# Designing a nanobody against the YwpF-like protein

A glutamate sits on a strand of this target with greasy side chains close by, so a binder here has to satisfy a negative charge and cover an oily surface at once. The target is the YwpF-like protein from Bacillaceae, and the binder is a nanobody. Every structure and every verdict on binding below comes from computer prediction; nothing has been measured.

Target sequence: MKTFKLVSLALIEENKNRPIPLIDGLIINKELDEQWLVEAYVPKDNLVLFENLVNSEELIPIQTIISKPTNDPATFHARVKHISVMEEHISVLFDAQLFRRNNSFHVDLLSSLVGEGLAGDELLSQFITRSKDDTTKPQTAKS

Starting binder sequence: EVQLVESGGGVVQPGGSLRLSCVASRIDISLNQMAWYRQTPGNQRDWLATILFADRKRYADSVKGRFTVSRDNAKNTVYLQMNSLRPEDTALYYCRDDLSDYWGQGTLVTVSS

In silico complex, binder last:
């Protein structure tokens, strides 16, 4: 496991972000299965919001800033897994997967291969080969 | 099923120290958030301390500076080091797995004044 500081957190709602008043936080990369955990330590008055999310089991997009305040935002698709209630605070644990725009990379790759004149089985073979390049793996400090 | 077994309780004089242990089975404590609670007769269980991921620790105000939570992942064991004990620390002490909401049977600590 590798751990990183969660600097900021927002829930992405349909037309706007809801910033979460983060006291402290942690992002955990589980390296072996490409799964992430996000832990947010927040004031207890947020309990109803997160109880509703854990009960619905809803998968929601969340926007994070990781490690340094100046880093680019990273978006995850996340589900509230658990809430730990303490004195004046709660610890909210998310199961998360790093969001990426799947179509952007693959559309660009496919467009490039078609532009090279590839078609049919040759196009498919090259698309599969270049799509398996490690360049699509998530980065822990960025998007 | 998850089992948590607390031990290390006993009788101690005020100002003394005890170390409680909680041995877990059928759960990997390194992938969990583990907590200590205590209970006196007729009262609800009081939260004392939690050990989070990356060994981050949270404490109730009444024990901060006197109690320390820790874990040994190789032994699948959580500890509560209790120092500067007071008569009001007399209670039944419980270990809890926050994620599964499972509790041990408790270990009794008596601090005689």
């Amino acid at each position: 496991m590798k751990t990183f500081k969660l600097v900021s957190l927002a829930l992405i709602e349909e037309n706007k972000n809801r910033p979460i008043p983060l006291i402290d936080g942690l992002i955990i990369n589980k390296e072996l299965d490409e799964q992430w955990l996000v832990e947010a330590y927040v004031p207890k008055d947020n309990l109803v919001l997160f109880e509703n999310l854990v009960n619905s089991e809803e998968l929601i997009p969340i926007q994070t800033i990781i490690s340094k305040p100046t880093n680019d935002p990273a978006t995850f698709h996340a589900r509230v897994k658990h809430i730990s209630v303490m004195e004046e605070h709660i610890s909210v644990l998310f199961d998360a997967q790093l969001f990426r725009r799947n179509n952007s990379f693959h559309v660009d790759l496919l467009s490039s291969l078609v532009g090279e004149g590839l078609a049919g089985d040759e196009l498919l073979s090259q698309f599969i080969t270049r799509s398996k390049d490690d360049t699509t793996k998530p980065q822990t400090a960025k998007s | 099923e998850v089992q948590l077994v607390e031990s290390g309780g006993g009788v101690v004089q005020p100002g003394g120290s005890l170390r409680l242990s909680c041995v877990a089975s059928r759960i990997d404590i390194s992938l969990n958030q583990m907590a200590w609670y205590r209970q006196t007769p007729g009262n609800q269980r009081d939260w004392l301390a939690t050990i989070l991921f990356a060994d981050r620790k949270r404490y109730a105000d009444s024990v901060k500076g006197r109690f320390t939570v820790s874990r040994d992942n190789a032994k699948n064991t959580v500890y509560l080091q209790m120092n500067s004990l007071r008569p009001e620390d007399t209670a039944l002490y419980y270990c809890r797995d926050d994620l599964s909401d499972y509790w041990g049977q408790g270990t009794l600590v008596t601090v005689s004044s």

Numbering runs sequentially along each chain. The glutamate is the target's Glu39. Near it lie the target's Asp24, Leu26, Ile28, Leu37, Tyr41 and Leu93, with Ser84 and Ser91 alongside and Met1 and Met86 in loops. In the starting model, the binder's Arg56 forms salt bridges with Asp24 and Glu39, its Arg58 forms another with Asp24, and its Phe53 covers Ile28 and Leu93. Each trial changes the working design, which is the best binder so far.

## Trial 1: Leu52→Asp, Asp98→Tyr, Leu99→Gln

Problem: One mutation falls in the binder's CDR2 and two in its CDR3. What happens when they are made together?

Solution: The set is predicted to be strongly harmful, so the starting binder remains the working design. Leu52 lightly touches the target's Glu39, Met86 and Ser91. Asp98 hydrogen-bonds to Ser84 and, through its backbone, to His82, while Leu99 covers His82 and Leu93. The model cannot place the mutant reliably, so its new contacts can't be read. One likely contributor is Asp52, which brings a negative charge near Glu39.

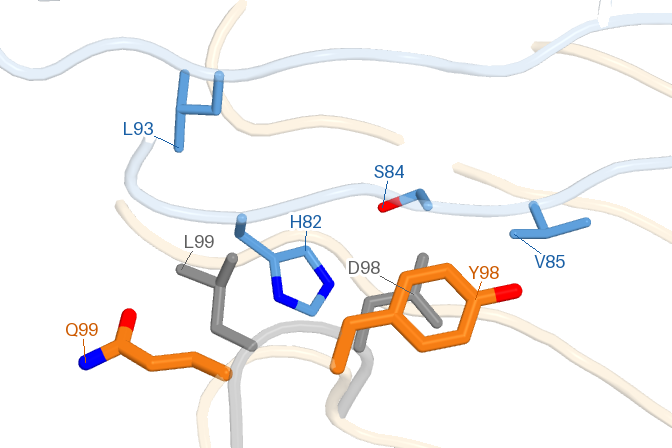
The binder's Asp98→Tyr and Leu99→Gln laid onto the earlier pose, with old side chains in gray, new ones in orange and the target's His82, Ser84, Val85 and Leu93 in blue. Throughout, dashed lines are the polar contacts of just the one model drawn; the text goes by what most predictions agree on, which may be fewer bonds.

## Trial 2: Arg56→Val, Arg58→Asn, Leu99→Thr

Problem: Two CDR2 arginines and a CDR3 leucine are replaced. Can the binder do without all three?

Solution: No, this combination is expected to hurt badly, and it is dropped. Arg56 bridges the target's Asp24 and Glu39 and covers Leu26; Arg58 bridges Asp24 and lies against Tyr41 and Met86. Leu99 rests on His82 and Leu93. With the mutations, the binder has no dependable position in the model. Perhaps polar Thr99 suits Leu93 less well than leucine does, but the trial cannot separate the three changes.

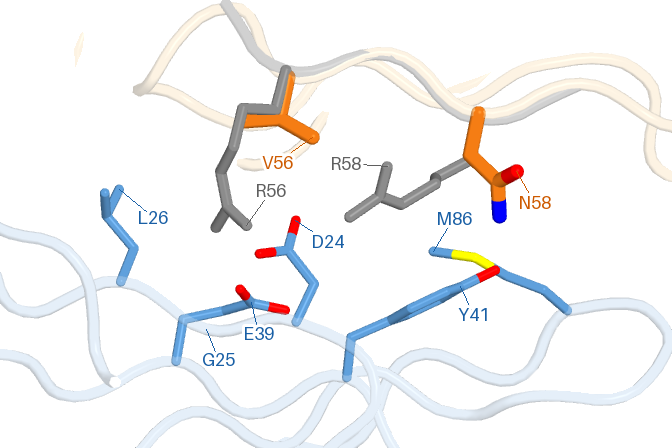
The binder's Arg56→Val and Arg58→Asn laid onto the earlier pose, near the target's Asp24, Gly25, Leu26, Glu39, Tyr41 and Met86.

## Trial 3: Gln33→His, Arg56→Asp, Asp98→Pro

Problem: Here each of the binder's three CDRs takes one mutation. How does the group fare?

Solution: It is predicted to be very harmful, and the working design stays as it was. Gln33 hydrogen-bonds to the target's Ser84, Arg56 bridges Asp24 and Glu39, and Asp98 bonds to His82 and Ser84. None of this can be traced in the mutant, whose pose is unreliable. A probable factor is Asp56, an acid placed where two target acids had been paired with a base.

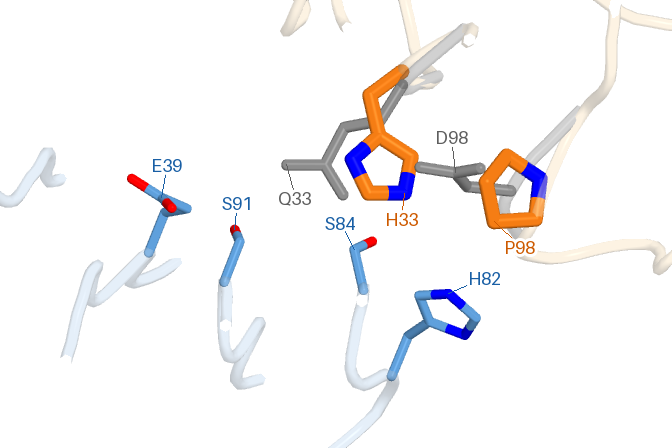
The binder's Gln33→His and Asp98→Pro laid onto the earlier pose, with the target's Glu39, His82, Ser84 and Ser91.

## Trial 4: Phe53→Leu, Ala54→Ser, Arg58→Ser, Asp98→Glu

Problem: Three CDR2 mutations are joined by an acid-for-acid swap in CDR3. Does the balance shift?

Solution: Hardly: the set is predicted to be harmless, but with no gain it is not carried forward. Leu53 trades Phe53's contacts with the target's Ile28 and Leu93 for packing and a backbone hydrogen bond at Glu39. Ser54 keeps Leu26 and adds hydrogen bonds to Glu39. Ser58 keeps only Met86, and Glu98 leans on His82 without the old hydrogen bonds. Arg56 also loses its Glu39 bridge. Gains and losses may roughly cancel.

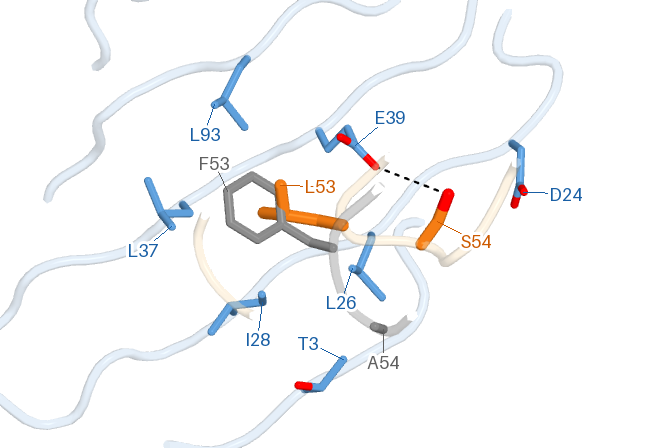
The binder's Phe53→Leu and Ala54→Ser near the target's Thr3, Asp24, Leu26, Ile28, Leu37, Glu39 and Leu93.

## Trial 5: Gln33→His, Phe53→Leu, Leu99→Val

Problem: One mutation is made in each CDR of the starting binder. Is the result stronger or weaker?

Solution: The trio is expected to help, and it becomes the working design. His33 keeps the hydrogen bond to the target's Ser84, adds one to Glu39 and packs against Ser84 and Ser91. Leu53 spreads over Ile28, Leu37, Glu39 and Leu93, with a backbone hydrogen bond to Glu39. Val99 retains His82 but gives up Leu93. Leucine's fit with its greasy neighbors is a plausible reason, though the three mutations are not separated.

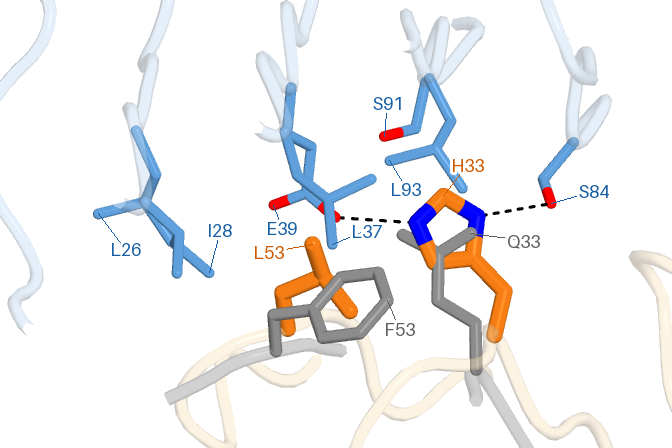
The binder's Phe53→Leu and Gln33→His beside the target's Leu26, Ile28, Leu37, Glu39, Ser84, Ser91 and Leu93.

## Trial 6: Asn32→Arg, His33→Arg, Arg58→Gly, Asp98→Glu

Problem: CDR1 gains two arginines, CDR2 loses one, and CDR3 exchanges one acid for another. What is the net effect?

Solution: The group is predicted to be strongly harmful and is set aside. Yet Arg33 forms a salt bridge with the target's Glu39, hydrogen-bonds to Ser84 and Ser91, and packs on Ser91 and Leu93. Arg32, like Asn32, has no steady target contact. Gly58 gives up Arg58's bridge to Asp24 and nearly all its packing, while Glu98 keeps the hydrogen bonds to His82 and Ser84. These contacts don't account for so large a loss.

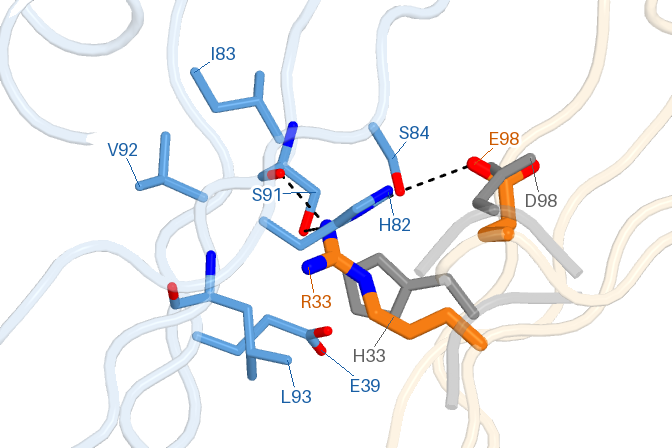
The binder's His33→Arg and Asp98→Glu near the target's Glu39, His82, Ile83, Ser84, Ser91, Val92 and Leu93.

## Trial 7: Ala54→Ile

Problem: A small CDR2 residue becomes a larger greasy one, with nothing else changed. Does the extra bulk pay off?

Solution: Not in this setting: the mutation is expected to hurt, and Ala54 stays. Ala54 only grazes the target's Thr3 and Leu26, whereas Ile54 packs on Leu26 and Ile28. On contacts alone that looks like an improvement, so they leave the result unexplained.

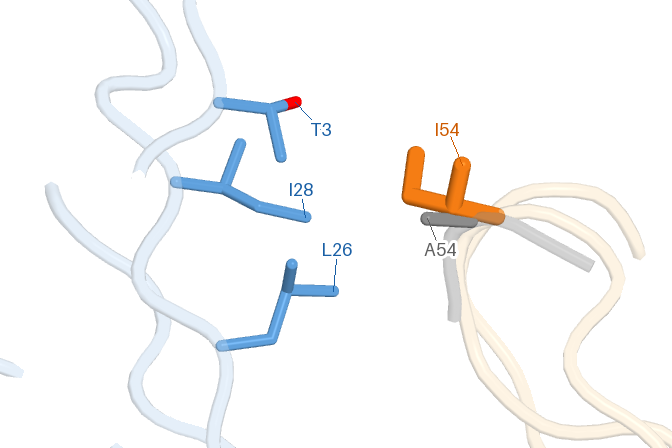
The binder's Ala54→Ile with the target's Thr3, Leu26 and Ile28.

## Trial 8: Arg58→Gly

Problem: The same glycine appeared in Trial 6 among other mutations. What does it do alone?

Solution: By itself it is predicted to be helpful, and it joins the working design. Arg58's salt bridge with the target's Asp24 and packing on Tyr41 vanish, leaving a faint touch on Met86. Elsewhere, Leu31 reaches Ile28, His33 reaches His82 and Leu52 reaches Tyr41, although Trp47 leaves Met86 and Glu87, and Leu53 leaves Ile28. Losing a bulky side chain may let its neighbors settle better. Gly58 alone therefore doesn't explain Trial 6's failure.

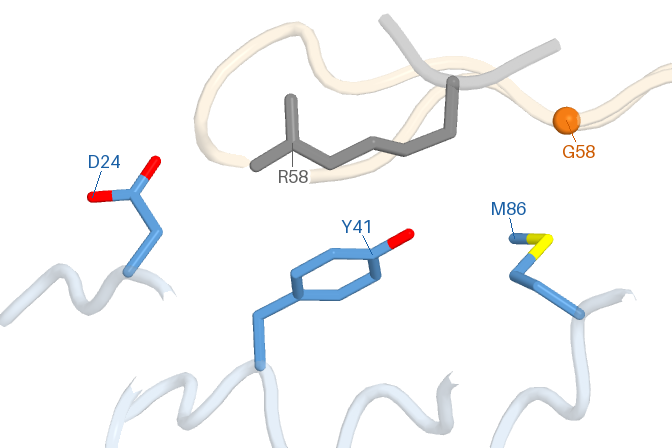
The binder's Arg58→Gly near the target's Asp24, Tyr41 and Met86.

## Trial 9: Ser30→Ile, Asn32→Tyr, Ala54→Ile, Asp98→Glu

Problem: Ile54 returns, now beside Gly58 and with three other mutations. Does the new setting matter?

Solution: This set is expected to help, and all four mutations are carried forward. Ile30 packs on the target's Met1, which Ser30 only brushed. Ile54 keeps residue 54's backbone hydrogen bond to Glu39 and now covers Asp24, Gly25, Leu26, Glu39 and Tyr41. Tyr32 finds no steady contact, and Glu98 touches His82 as lightly as Asp98 did. The added greasy surface may contribute. Ile54 hurt alone in Trial 7, but this trial cannot show which change of setting matters.

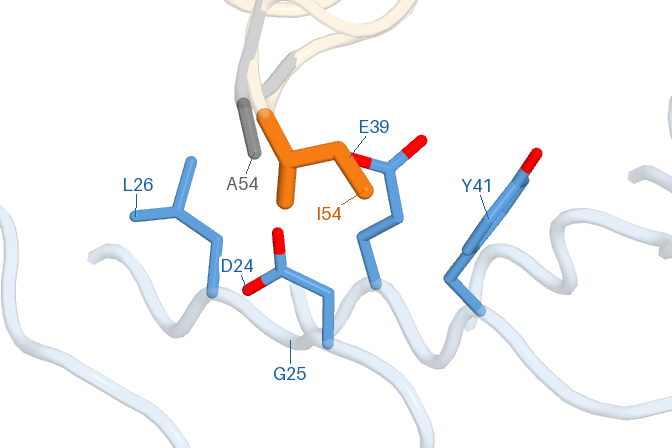
The binder's Ala54→Ile among the target's Asp24, Gly25, Leu26, Glu39 and Tyr41.

## Trial 10: Ile30→Arg, His33→Asn, Leu53→Gln, Arg56→Ser

Problem: Two CDR1 and two CDR2 positions change, mostly toward polar side chains. Can the interface absorb this?

Solution: The model says no: the group is predicted to be severely harmful and is rejected. Arg30 still packs on the target's Met1. Asn33 keeps hydrogen bonds to Ser84 and Ser91 but loses the one to Glu39, along with His33's packing. Gln53 holds on to Glu39 but leaves Leu37 and Leu93, and Ser56 loses the Asp24 bridge. Polar Gln53 probably suits those leucines poorly, though no single mutation can be blamed.

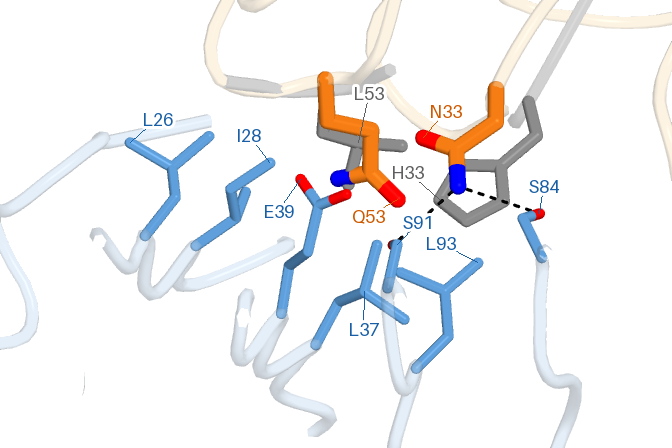
The binder's His33→Asn and Leu53→Gln near the target's Leu26, Ile28, Leu37, Glu39, Ser84, Ser91 and Leu93.

## Trial 11: Arg56→Phe

Problem: A charged CDR2 side chain gives way to an aromatic one. Is the charge essential?

Solution: Apparently not, since the mutation is predicted to be harmless; without a gain, Arg56 is kept. Arg56 bridges the target's Asp24 and packs on it and Tyr41. Phe56 stays on Tyr41 and adds Met86, while Leu52 loses Met86. Greasy and aromatic contact may make up for the missing charge pair.

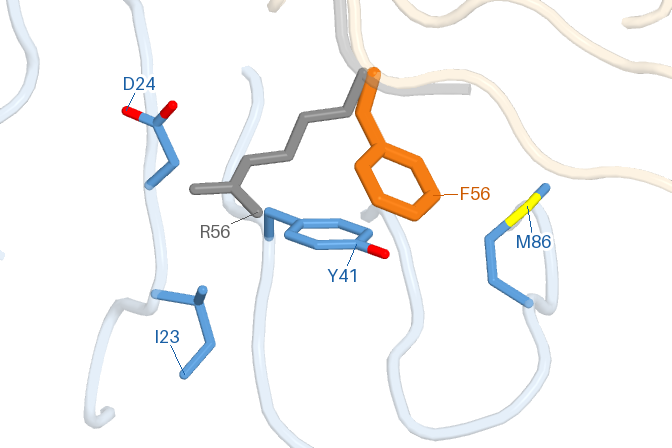
The binder's Arg56→Phe near the target's Ile23, Asp24, Tyr41 and Met86.

## Trial 12: Ile54→Leu

Problem: Two greasy side chains of equal size but different branching are exchanged in CDR2. Does shape matter?

Solution: Very little, as this mutation too is predicted to be harmless, and Ile54 remains. Leu54 keeps the backbone hydrogen bond to the target's Glu39 and the packing on Asp24, Gly25, Leu26 and Glu39. Only Tyr41 is lost. The similar size and greasiness fit the unchanged result.

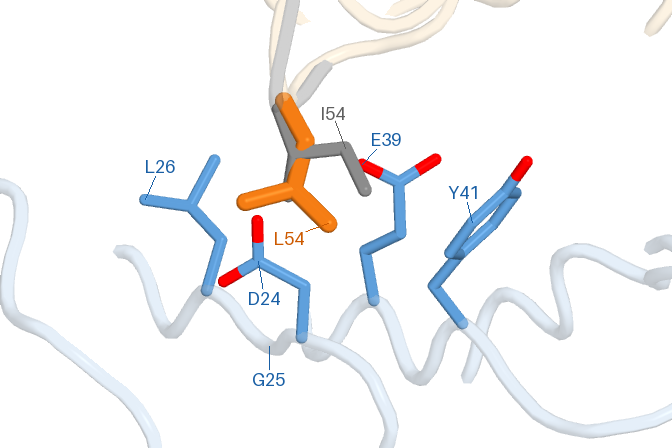
The binder's Ile54→Leu with the target's Asp24, Gly25, Leu26, Glu39 and Tyr41.

## Trial 13: Asp28→Glu, Leu31→Ala, Leu53→Gln, Glu98→Met

Problem: CDR1 takes two mutations, CDR2 and CDR3 one each. What follows?

Solution: The combination is expected to hurt greatly, and the working design is unchanged. Glu28 still packs on the target's Met1, and Met98 touches His82 as faintly as Glu98 did. Ala31 keeps Met1 but drops Ile28 and Leu37; Gln53 keeps Glu39 but drops Leu37 and Leu93. Ile30 also leaves Met1, Thr50 leaves Met86, and Ile54 leaves Leu26. Reduced greasy contact is a reasonable suspect, shared among several mutations.

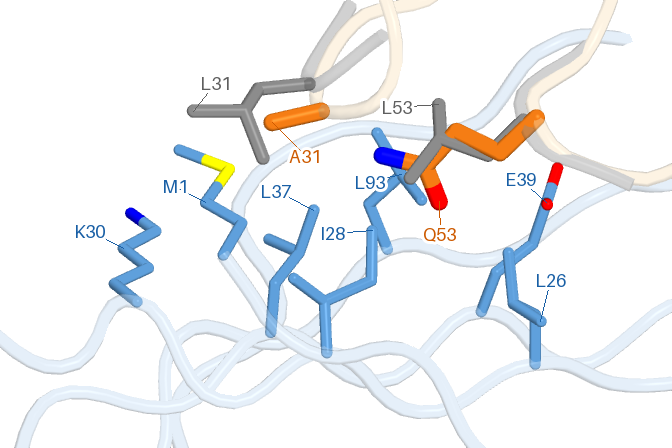
The binder's Leu53→Gln and Leu31→Ala near the target's Met1, Leu26, Ile28, Lys30, Leu37, Glu39 and Leu93.

## Trial 14: Leu52→Phe, Leu53→Tyr, Ile54→Val, Gly58→Met

Problem: Four CDR2 positions change, three of them to larger side chains. Is there room?

Solution: The set is predicted to be highly harmful and goes no further. Leu52 packs on the target's Tyr41, Met86 and Ser91; Leu53 and Ile54 cover the strands around Glu39, and Gly58 only skims Met86. The mutant gives no trustworthy pose to compare. Crowding from the combined bulk is possible, but unproven.

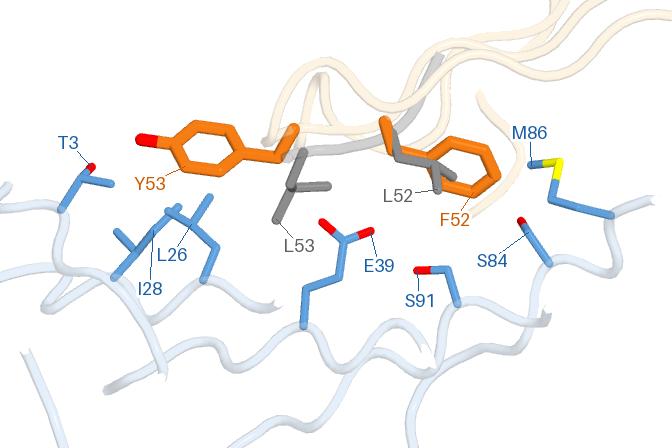
The binder's Leu53→Tyr and Leu52→Phe laid onto the earlier pose, with the target's Thr3, Leu26, Ile28, Glu39, Ser84, Met86 and Ser91.

## Trial 15: Ile30→Val, Leu53→Val, Arg56→Ile, Val99→Asn

Problem: Three positions receive branched greasy residues, and CDR3 gains a polar one. Do the contacts hold?

Solution: Only partly, and the group is expected to hurt, so it is discarded. Val30 still covers the target's Met1, and Asn99 still lies on Lys81 and His82. Val53 gains Leu26 and keeps Leu37 and Leu93, but loses its packing and backbone hydrogen bond at Glu39. Ile56 keeps Tyr41 without Asp24, and Ile54 leaves Tyr41. The smaller Val53 may fill its site less well.

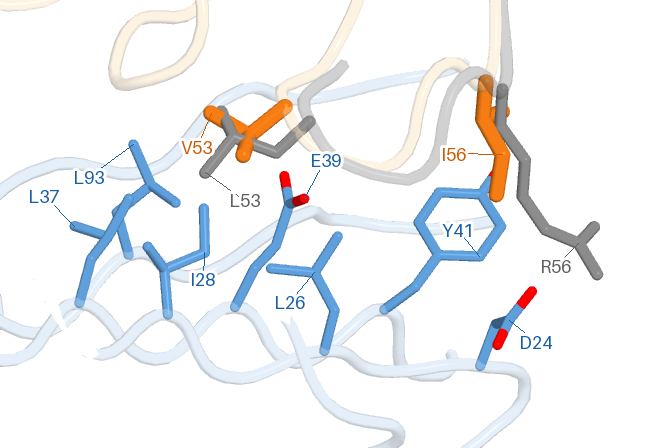
The binder's Leu53→Val and Arg56→Ile near the target's Asp24, Leu26, Ile28, Leu37, Glu39, Tyr41 and Leu93.

## Trial 16: Leu31→Phe, Ile54→Ala, Gly58→Tyr

Problem: Two side chains grow and one shrinks. Does bulk in new places compensate?

Solution: It does not: the trio is predicted to be strongly harmful, and the working design stands. Phe31 keeps the target's Met1, Ile28 and Leu37 and adds Lys30, while Tyr58 packs on Met86. Ala54 keeps its backbone hydrogen bond to Glu39 but, of its packing, only Leu26. Lys64 also loses its salt bridge with Glu87, and Asp61 sits near that same acid. Lost greasy surface at 54 may contribute.

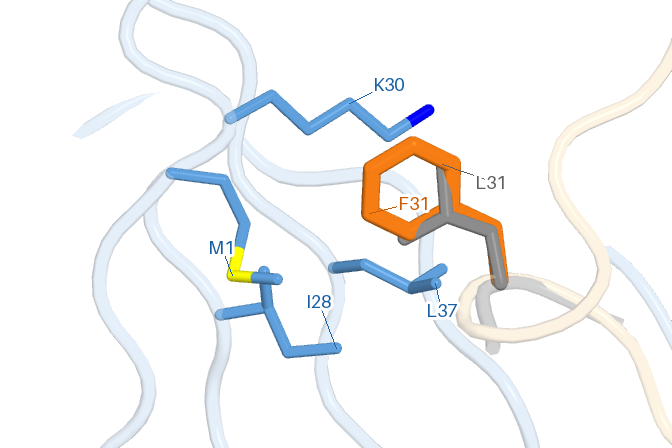
The binder's Leu31→Phe with the target's Met1, Ile28, Lys30 and Leu37.

## Trial 17: Arg56→Met

Problem: Arg56 is swapped for a long, uncharged side chain. Does the outcome match the phenylalanine's?

Solution: It does: the mutation is predicted to be harmless, and with no gain Arg56 stays. Met56 keeps the packing on the target's Tyr41 but loses the Asp24 contact and salt bridge. Greasy contact with Tyr41 may again offset the lost charge pair.

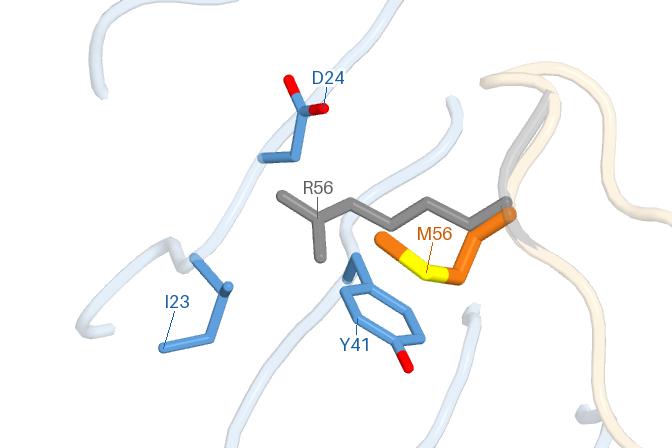
The binder's Arg56→Met near the target's Ile23, Asp24 and Tyr41.

## The final design

The best design overall is the one formed in Trial 9, predicted to be far better than the start. It carries Ile30, Tyr32, His33, Leu53, Ile54, Gly58, Glu98 and Val99.

Final binder sequence: EVQLVESGGGVVQPGGSLRLSCVASRIDIILYHMAWYRQTPGNQRDWLATILLIDRKGYADSVKGRFTVSRDNAKNTVYLQMNSLRPEDTALYYCRDEVSDYWGQGTLVTVSS

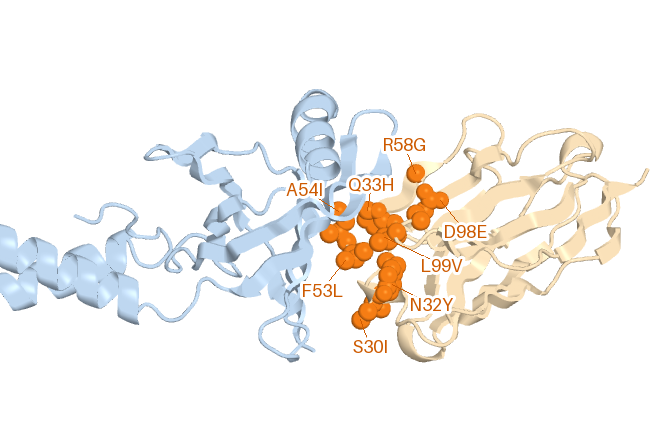
The whole final complex, with the target in pale blue, the binder in pale orange and the side chains that differ from the start as orange spheres.

## What this target wants from a binder

The predictions favor a greasy CDR1 and CDR2 surface with a few well-placed polar contacts. Leu53 is central, lying on the target's Leu37, Glu39 and Leu93; Gln, Val and Tyr there appear only in losing groups. Position 54 accepts Ile or Leu equally in the final setting, though Ile hurt while Arg58 was present. Leu31 and Leu52 also favor greasy side chains, and Ile30 covers Met1.

At position 33, His is the favored choice, meeting Glu39, Ser84 and Ser91; Arg and Asn occur only in harmful sets. Position 56 is tolerant: Arg, Phe and Met are predicted to be equivalent, so the Asp24 salt bridge looks dispensable. An acid there is best avoided, since it would face Asp24 and Glu39.

Gly58 has the clearest support, having helped alone, while Met and Tyr there appear in failed groups. In CDR3, Val99 or Leu99 looks safer than Gln, Thr or Asn, and an acid at 98 looks safer than Tyr, Pro or Met, but those mutations were never tested singly. The broader lesson is that more contacts do not guarantee a better prediction, and a mutation's effect can depend on its neighbors.